Designing a minibinder for a carrier domain-containing protein

The target is a carrier domain-containing protein, or possibly one domain of it: MTANLKACTGPARTRPADVTAPDPAALATADHGERTRLLDQYVRQELGRILGIAPHQVDTTGRPMNSLGVGSIAGLELQHRMETALGVELHLQMLLLANSAAELVDCLVRKFAPAGDGPRHGAAVPV

The starting binder has 72 residues: SGKLSEDELEKAIDILIKYAKRYGVDSPEVEEKVKEKAKEAYKNNDDDDDVELLEKLKKIVKEIIKEAKNNQ

The site on the target combines a helical stretch, from S72 to T84, with a partly looped segment, from E89 to L97. The binder's first helix sets E8 against target I73, I15 and L16 against target L76, Y19 against target H80 and R22 against target T84. Its third helix brings D50 to target S72, gathers V51, L54 and E55 around target L92, and pairs K58 and K62 with target E83 and E89. All structures and binding effects described here are computed, and none is measured. Replacements are always in the binder, and the starting design is the first running best.

1. Do R22Y and D50Q together raise, lower or preserve predicted binding to the target? They raise it. In the first helix, Y22 keeps the arginine's contact with target T84 and also reaches H80. In the third, Q50 hydrogen-bonds to target S72 as the aspartate does. An aromatic ring beside a histidine is a plausible source of the gain, though neither replacement is tested alone. Both are carried forward.

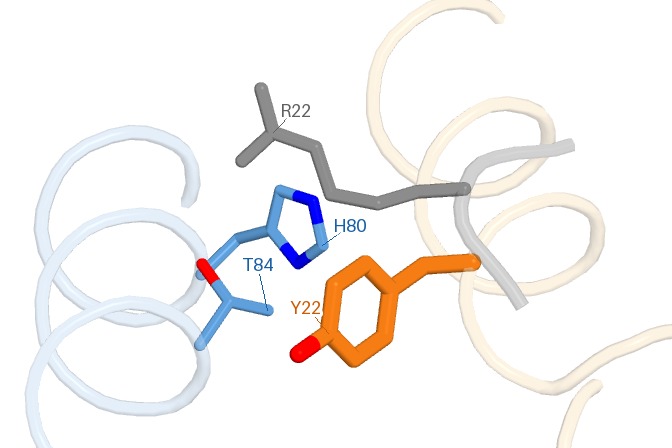
R22Y beside target H80 and T84, with the old side chain in gray, the new one in orange and the target's residues in blue. Here and below, any dashes link polar atoms that lie close in one sampled model; a bond that most other predictions lack is treated as absent in the text.

2. Is it true, as a colleague thinks, that the variant with A12K and Y19Q is predicted to bind more poorly than the running best? Yes, far more poorly. A12 lies at the edge of target I73 and L76, and Y19 rests against target H80. The variant cannot be placed reliably, so its contacts are unknown. Lysine may crowd a nonpolar spot, and glutamine may be a poor substitute for the ring.

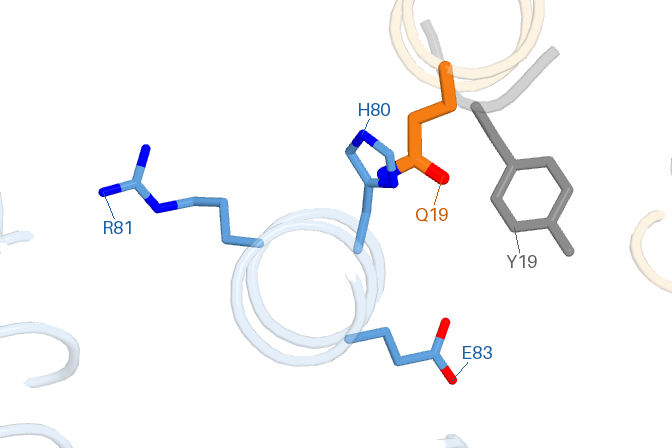
Y19Q with target H80, R81 and E83, the variant superimposed on the earlier design's pose.

3. After Y19M and L54V, is the binder expected to bind more or less avidly? Much less avidly, it seems. M19 still meets target H80. In the third helix, L54 spans target S72, I73, L76 and L92, whereas the shorter valine reaches only L76 and L92. That lost reach probably matters, although the methionine may share the blame.

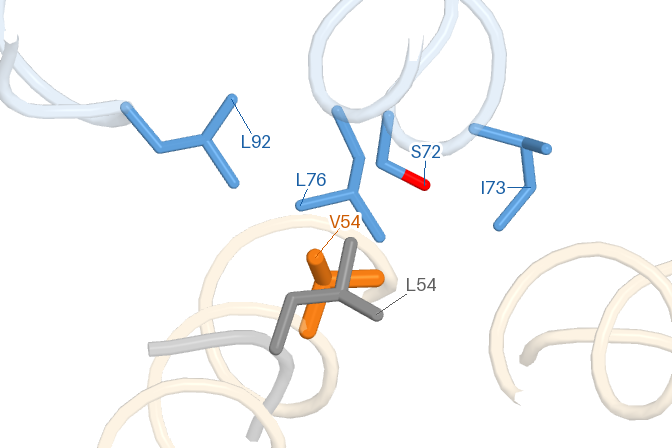
L54V among target S72, I73, L76 and L92.

4. Is predicted binding lost with L4K? Yes, it declines sharply. L4, in a loop near the binder's start, only grazes target S72 and I73. The lysine makes no lasting contact, while binder K18 gains one with target H80. These small shifts do not explain so large a loss; perhaps the leucine supports the binder's own fold.

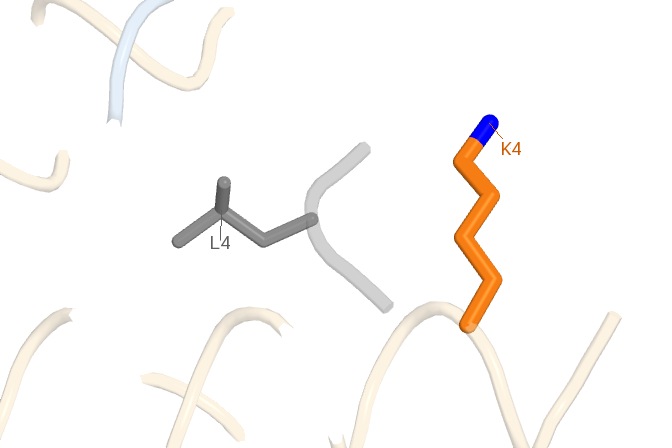
L4K, with the old binder superimposed on the new pose and no target residue near enough to draw.

5. Do V51Y and K62H raise, lower or preserve modelled binding? They lower it greatly. V51 sits against target L92 and Q93, but tyrosine leaves these for S72, L96 and L97, which suggests that the ring does not fit where valine does. Farther along the third helix, position 62 only brushes target E89, whether as lysine or histidine.

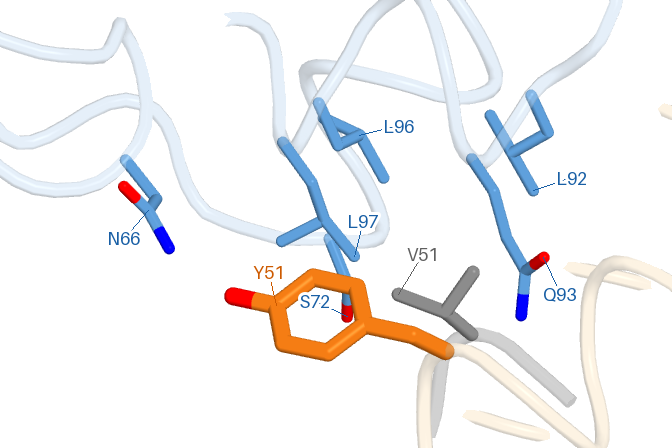
V51Y with target N66, S72, L92, Q93, L96 and L97.

6. A colleague expects the variant with S1E, Y42F and N45S to bind more poorly than the running best; does the prediction agree? Yes, it does. Positions 1 and 45 lie in binder loops and position 42 in the second helix. None holds a contact with the target before or after, so the interface offers no explanation.

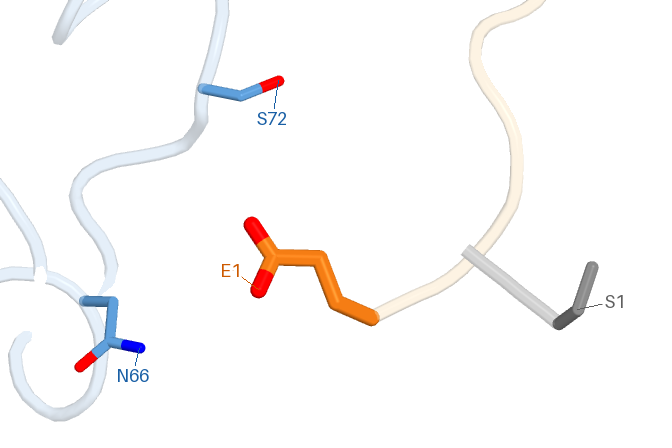
S1E with target N66 and S72, the old binder superimposed on the new pose.

7. With Y22R and L54P, does the modelled binder hold the target more or less avidly? Far less avidly, it appears. The running best has Y22 against target H80 and T84, and L54 amid target S72, I73, L76 and L92. The variant finds no dependable position on the target. Proline lacks a backbone amide hydrogen and leucine's reach, so it probably disturbs both the third helix and its packing. Undoing Y22 may add to the cost.

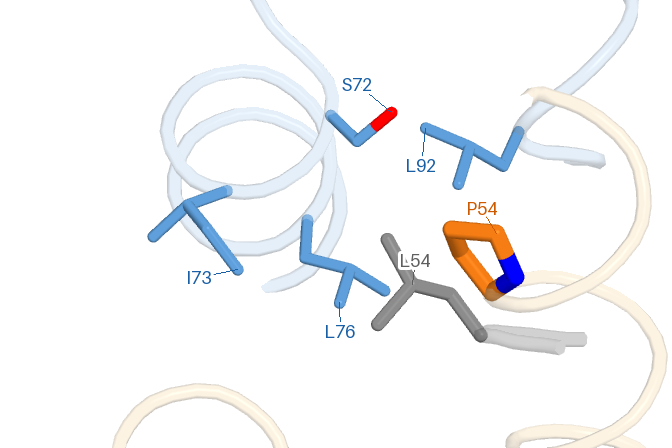
L54P with target S72, I73, L76 and L92.

8. Is computed binding lost with Y23S and K62H? Yes, it declines. Y23 has a glancing contact with target T84, as K62 has with target E89, and neither new residue keeps it. These peripheral contacts may be worth something, since serine is much shorter than tyrosine and histidine is mostly uncharged, but their effects cannot be separated.

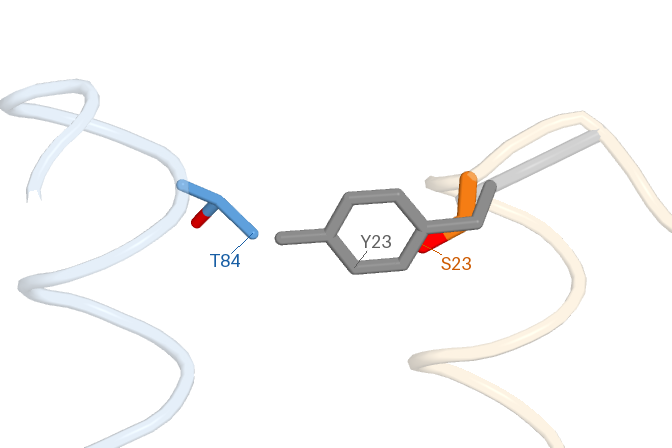
Y23S beside target T84.

9. Do I15R and L16Y raise, lower or preserve predicted binding? They lower it by a wide margin. Like isoleucine, R15 lies against target L76 and E77, and it adds a salt bridge to E77. Y16 meets target L76 and H80, where leucine only skims L76. Binder L54, however, loses target I73. Added contacts need not help: the larger side chains may spoil the close fit over this nonpolar patch.

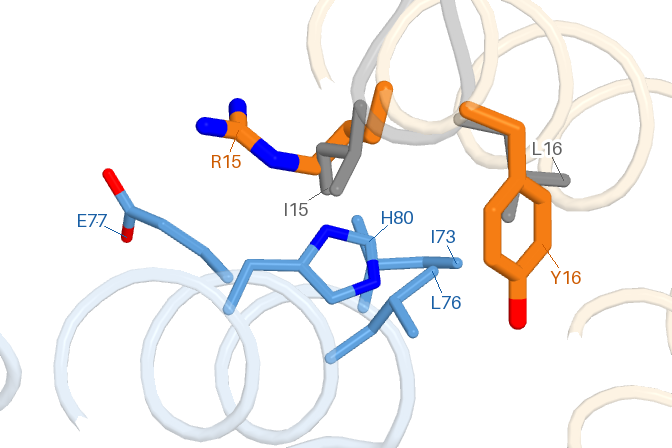
I15R and L16Y with target I73, L76, E77 and H80.

10. Is my colleague correct that D47A, V51I and N70A give poorer predicted binding than the running best? No, the variant is predicted to bind more strongly. I51 keeps valine's contacts with target L92 and Q93 and extends to L96 and L97, although binder Y22 loses target H80. Positions 47 and 70 stay out of contact. Isoleucine seems to fill more of this nonpolar surface without being displaced as tyrosine is, but its share is not isolated. All three replacements join the running best.

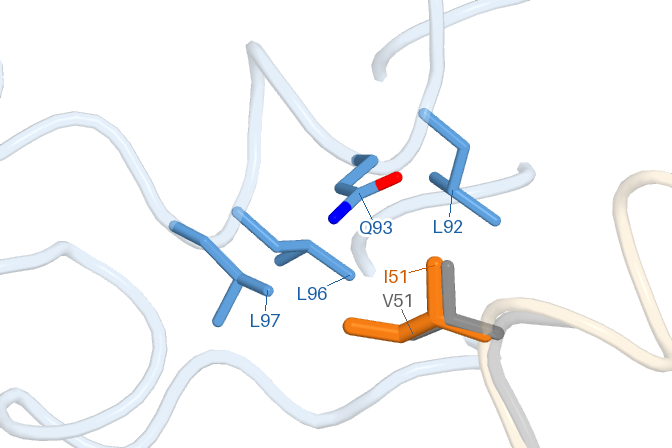
V51I with target L92, Q93, L96 and L97.

11. After D14R, is binding expected to be more or less avid? Apparently neither; the prediction looks about the same. Position 14 in the first helix does not engage the target with either side chain, which may be why it tolerates a charge reversal. The running best keeps D14.

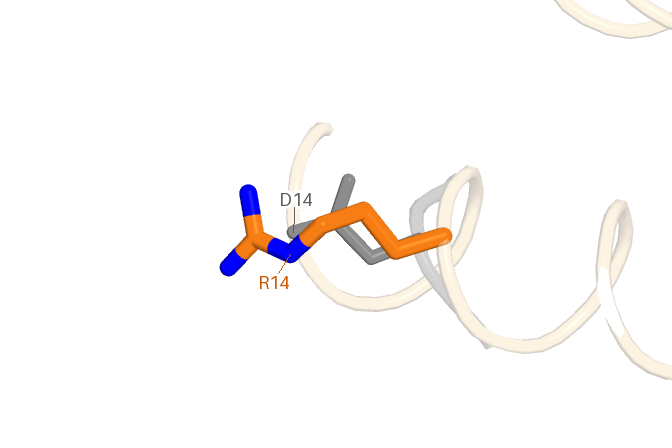
D14R, with no target residue close enough to show.

12. Is modelled binding lost with I15H, E55T and K58Y? Yes, it falls steeply. In the running best, I15 covers target L76 and E77, E55 hydrogen-bonds to the backbone of target L92 and Q93, and K58 hydrogen-bonds to target Q79 and forms a salt bridge with E83. The variant's placement is too uncertain to read new contacts. It presumably suffers from giving up a nonpolar side chain and two well-placed charges at once.

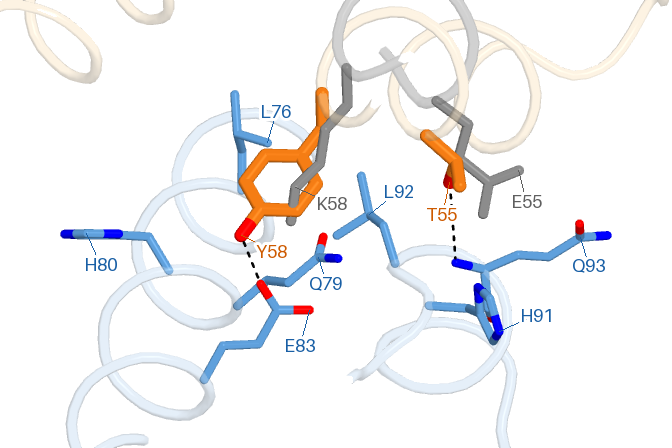
K58Y and E55T with target L76, Q79, H80, E83, H91, L92 and Q93.

13. Do K18G, Y22R and K58R raise, lower or preserve computed binding? They lower it. G18 gives up a faint contact with target H80, and binder Y23 loses target T84. Yet R22 keeps target T84 and adds a hydrogen bond to it. R58 retains the salt bridge to target E83 and reaches L76, while still touching Q79 without lysine's hydrogen bond. The contacts give a mixed picture, and glycine may also loosen the first helix.

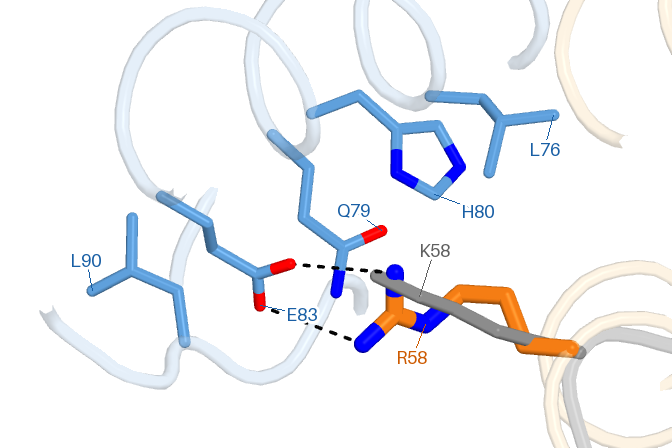
K58R with target L76, Q79, H80, E83 and L90.

14. Is the K21V variant, as my colleague suspects, predicted to bind more poorly than the running best? No, its predicted binding is stronger. Neither side chain at position 21 stays in contact with the target, so the effect looks indirect. Nearby, binder K18 settles against target H80 and Y19 gains a hydrogen bond to target E83, while Y23 slips from target T84. Valine may alter how the first helix sits. K21V is carried forward.

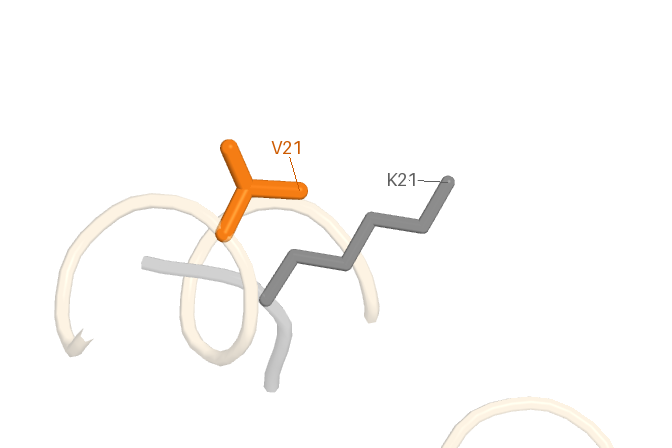
K21V, with no target residue within drawing distance.

15. After K18G and E55T, is the binder predicted to bind more or less avidly? Less avidly, it seems. G18 keeps only a trace of lysine's contact with target H80. T55 hydrogen-bonds to target Q93 but lacks glutamate's hold on L92, probably because it is too short. Elsewhere, binder K58 loses target Q79, and a new hydrogen bond from Y22 to the backbone of target T84 evidently does not compensate.

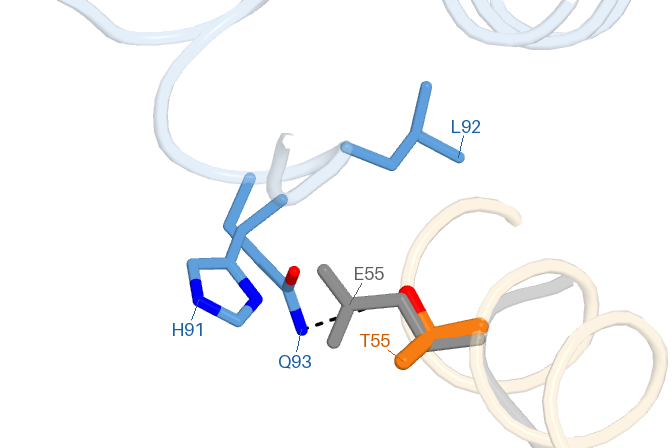
E55T with target H91, L92 and Q93.

16. Is predicted binding lost with L16A, Y19F and E55D? Yes, it drops heavily. A16 no longer reaches target L76. F19, lacking tyrosine's hydroxyl, loses the bond to target E83 and moves from H80 to L76, which binder L54 now misses. D55 only skirts target L92 and Q93, without the backbone hydrogen bonds. Even conservative replacements can remove the very atom or length that a contact needs.

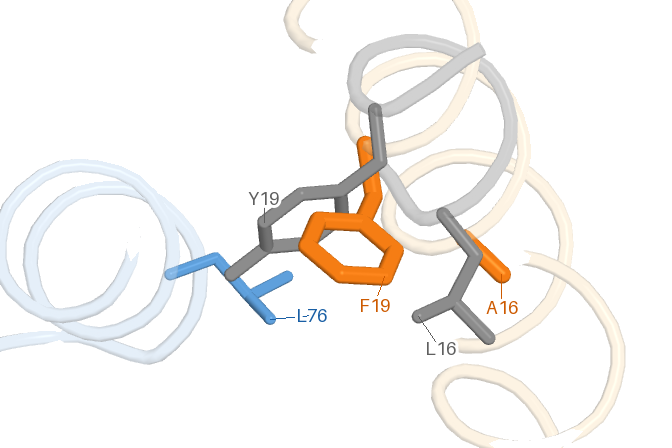
Y19F and L16A with target L76, the old binder superimposed on the new pose.

17. Do K11E, K56E and I60V raise, lower or preserve modelled binding? They lower it severely. Position 11 only grazes target I73 either way, and positions 56 and 60 stay off the interface. Even so, binder K18 loses target H80 and Y19 loses its bond to target E83. The cause is unclear: added negative charge may suit this glutamate-bearing site poorly, or valine may weaken the binder's internal packing.

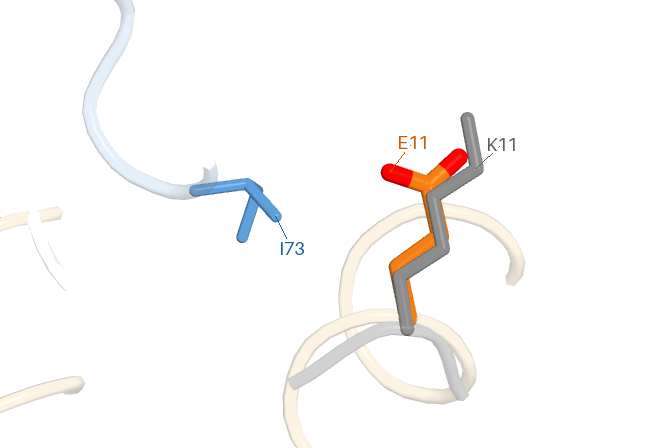
K11E with target I73, the old binder superimposed on the new pose.

18. My colleague thinks the variant with I15K, L16Y and Y19W binds more poorly than the running best; is that the prediction? Yes, and by a large margin. I15 lies snugly against target L76, E77 and H80, whereas lysine merely brushes I73, L76 and E77. Y16 keeps target L76, and W19 hydrogen-bonds to target H80 in place of E83. Binder Q50 gains packing against target S72, but K18 loses target H80 and L54 loses target I73 and L76. Bulk and charge on the first helix may be prying the central contacts apart.

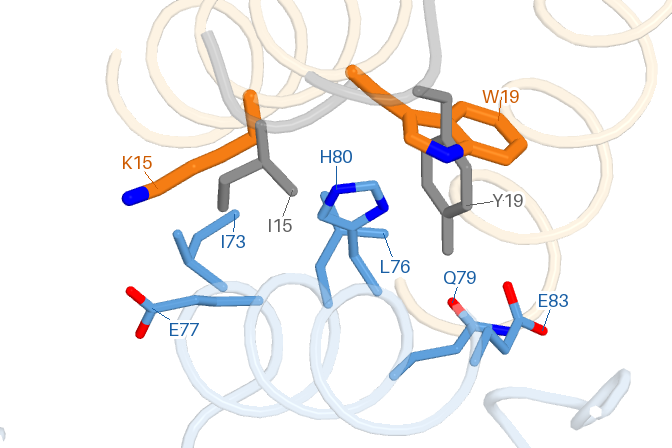
I15K and Y19W with target I73, L76, E77, Q79, H80 and E83.

The best design overall is variant 14, which carries K21V, R22Y, D47A, D50Q, V51I and N70A. It is predicted to bind far better than the start, and its interface is modelled with confidence.

Its sequence is: SGKLSEDELEKAIDILIKYAVYYGVDSPEVEEKVKEKAKEAYKNNDADDQIELLEKLKKIVKEIIKEAKANQ

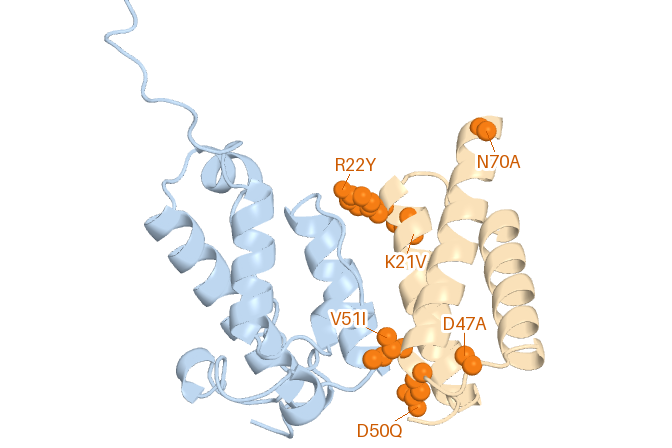
The whole final complex, with the target in pale blue, the binder in pale orange and the side chains that differ from the start as orange spheres.

What does this target want from a binder? The predictions favor a center of medium-sized aliphatic side chains: I15 and L16 over target L76, L54 spanning target I73, L76 and L92, and I51 reaching target L92, L96 and L97. Beside these they favor tyrosine at 19, with its ring on target H80 and its hydroxyl toward E83, lysine at 18 against target H80, and tyrosine at 22 against target T84. Polar side chains need sufficient reach, as with E55 to the backbone of target L92 and Q93, and K58 and K62 to target E83 and E89. Q50 supplies a hydrogen bond to target S72.

The predictions disfavor variants with basic or polar residues at 15, substitutes for tyrosine at 19, a large ring at 16 or 51, shorter side chains at 54 or 55, and glycine or proline in the contacting helices. Most of these replacements come in groups, so the rule for any one position is an inference. Two tested alone show that residues with little or no target contact also count: the predictions favor leucine at 4 and valine at 21, each over lysine.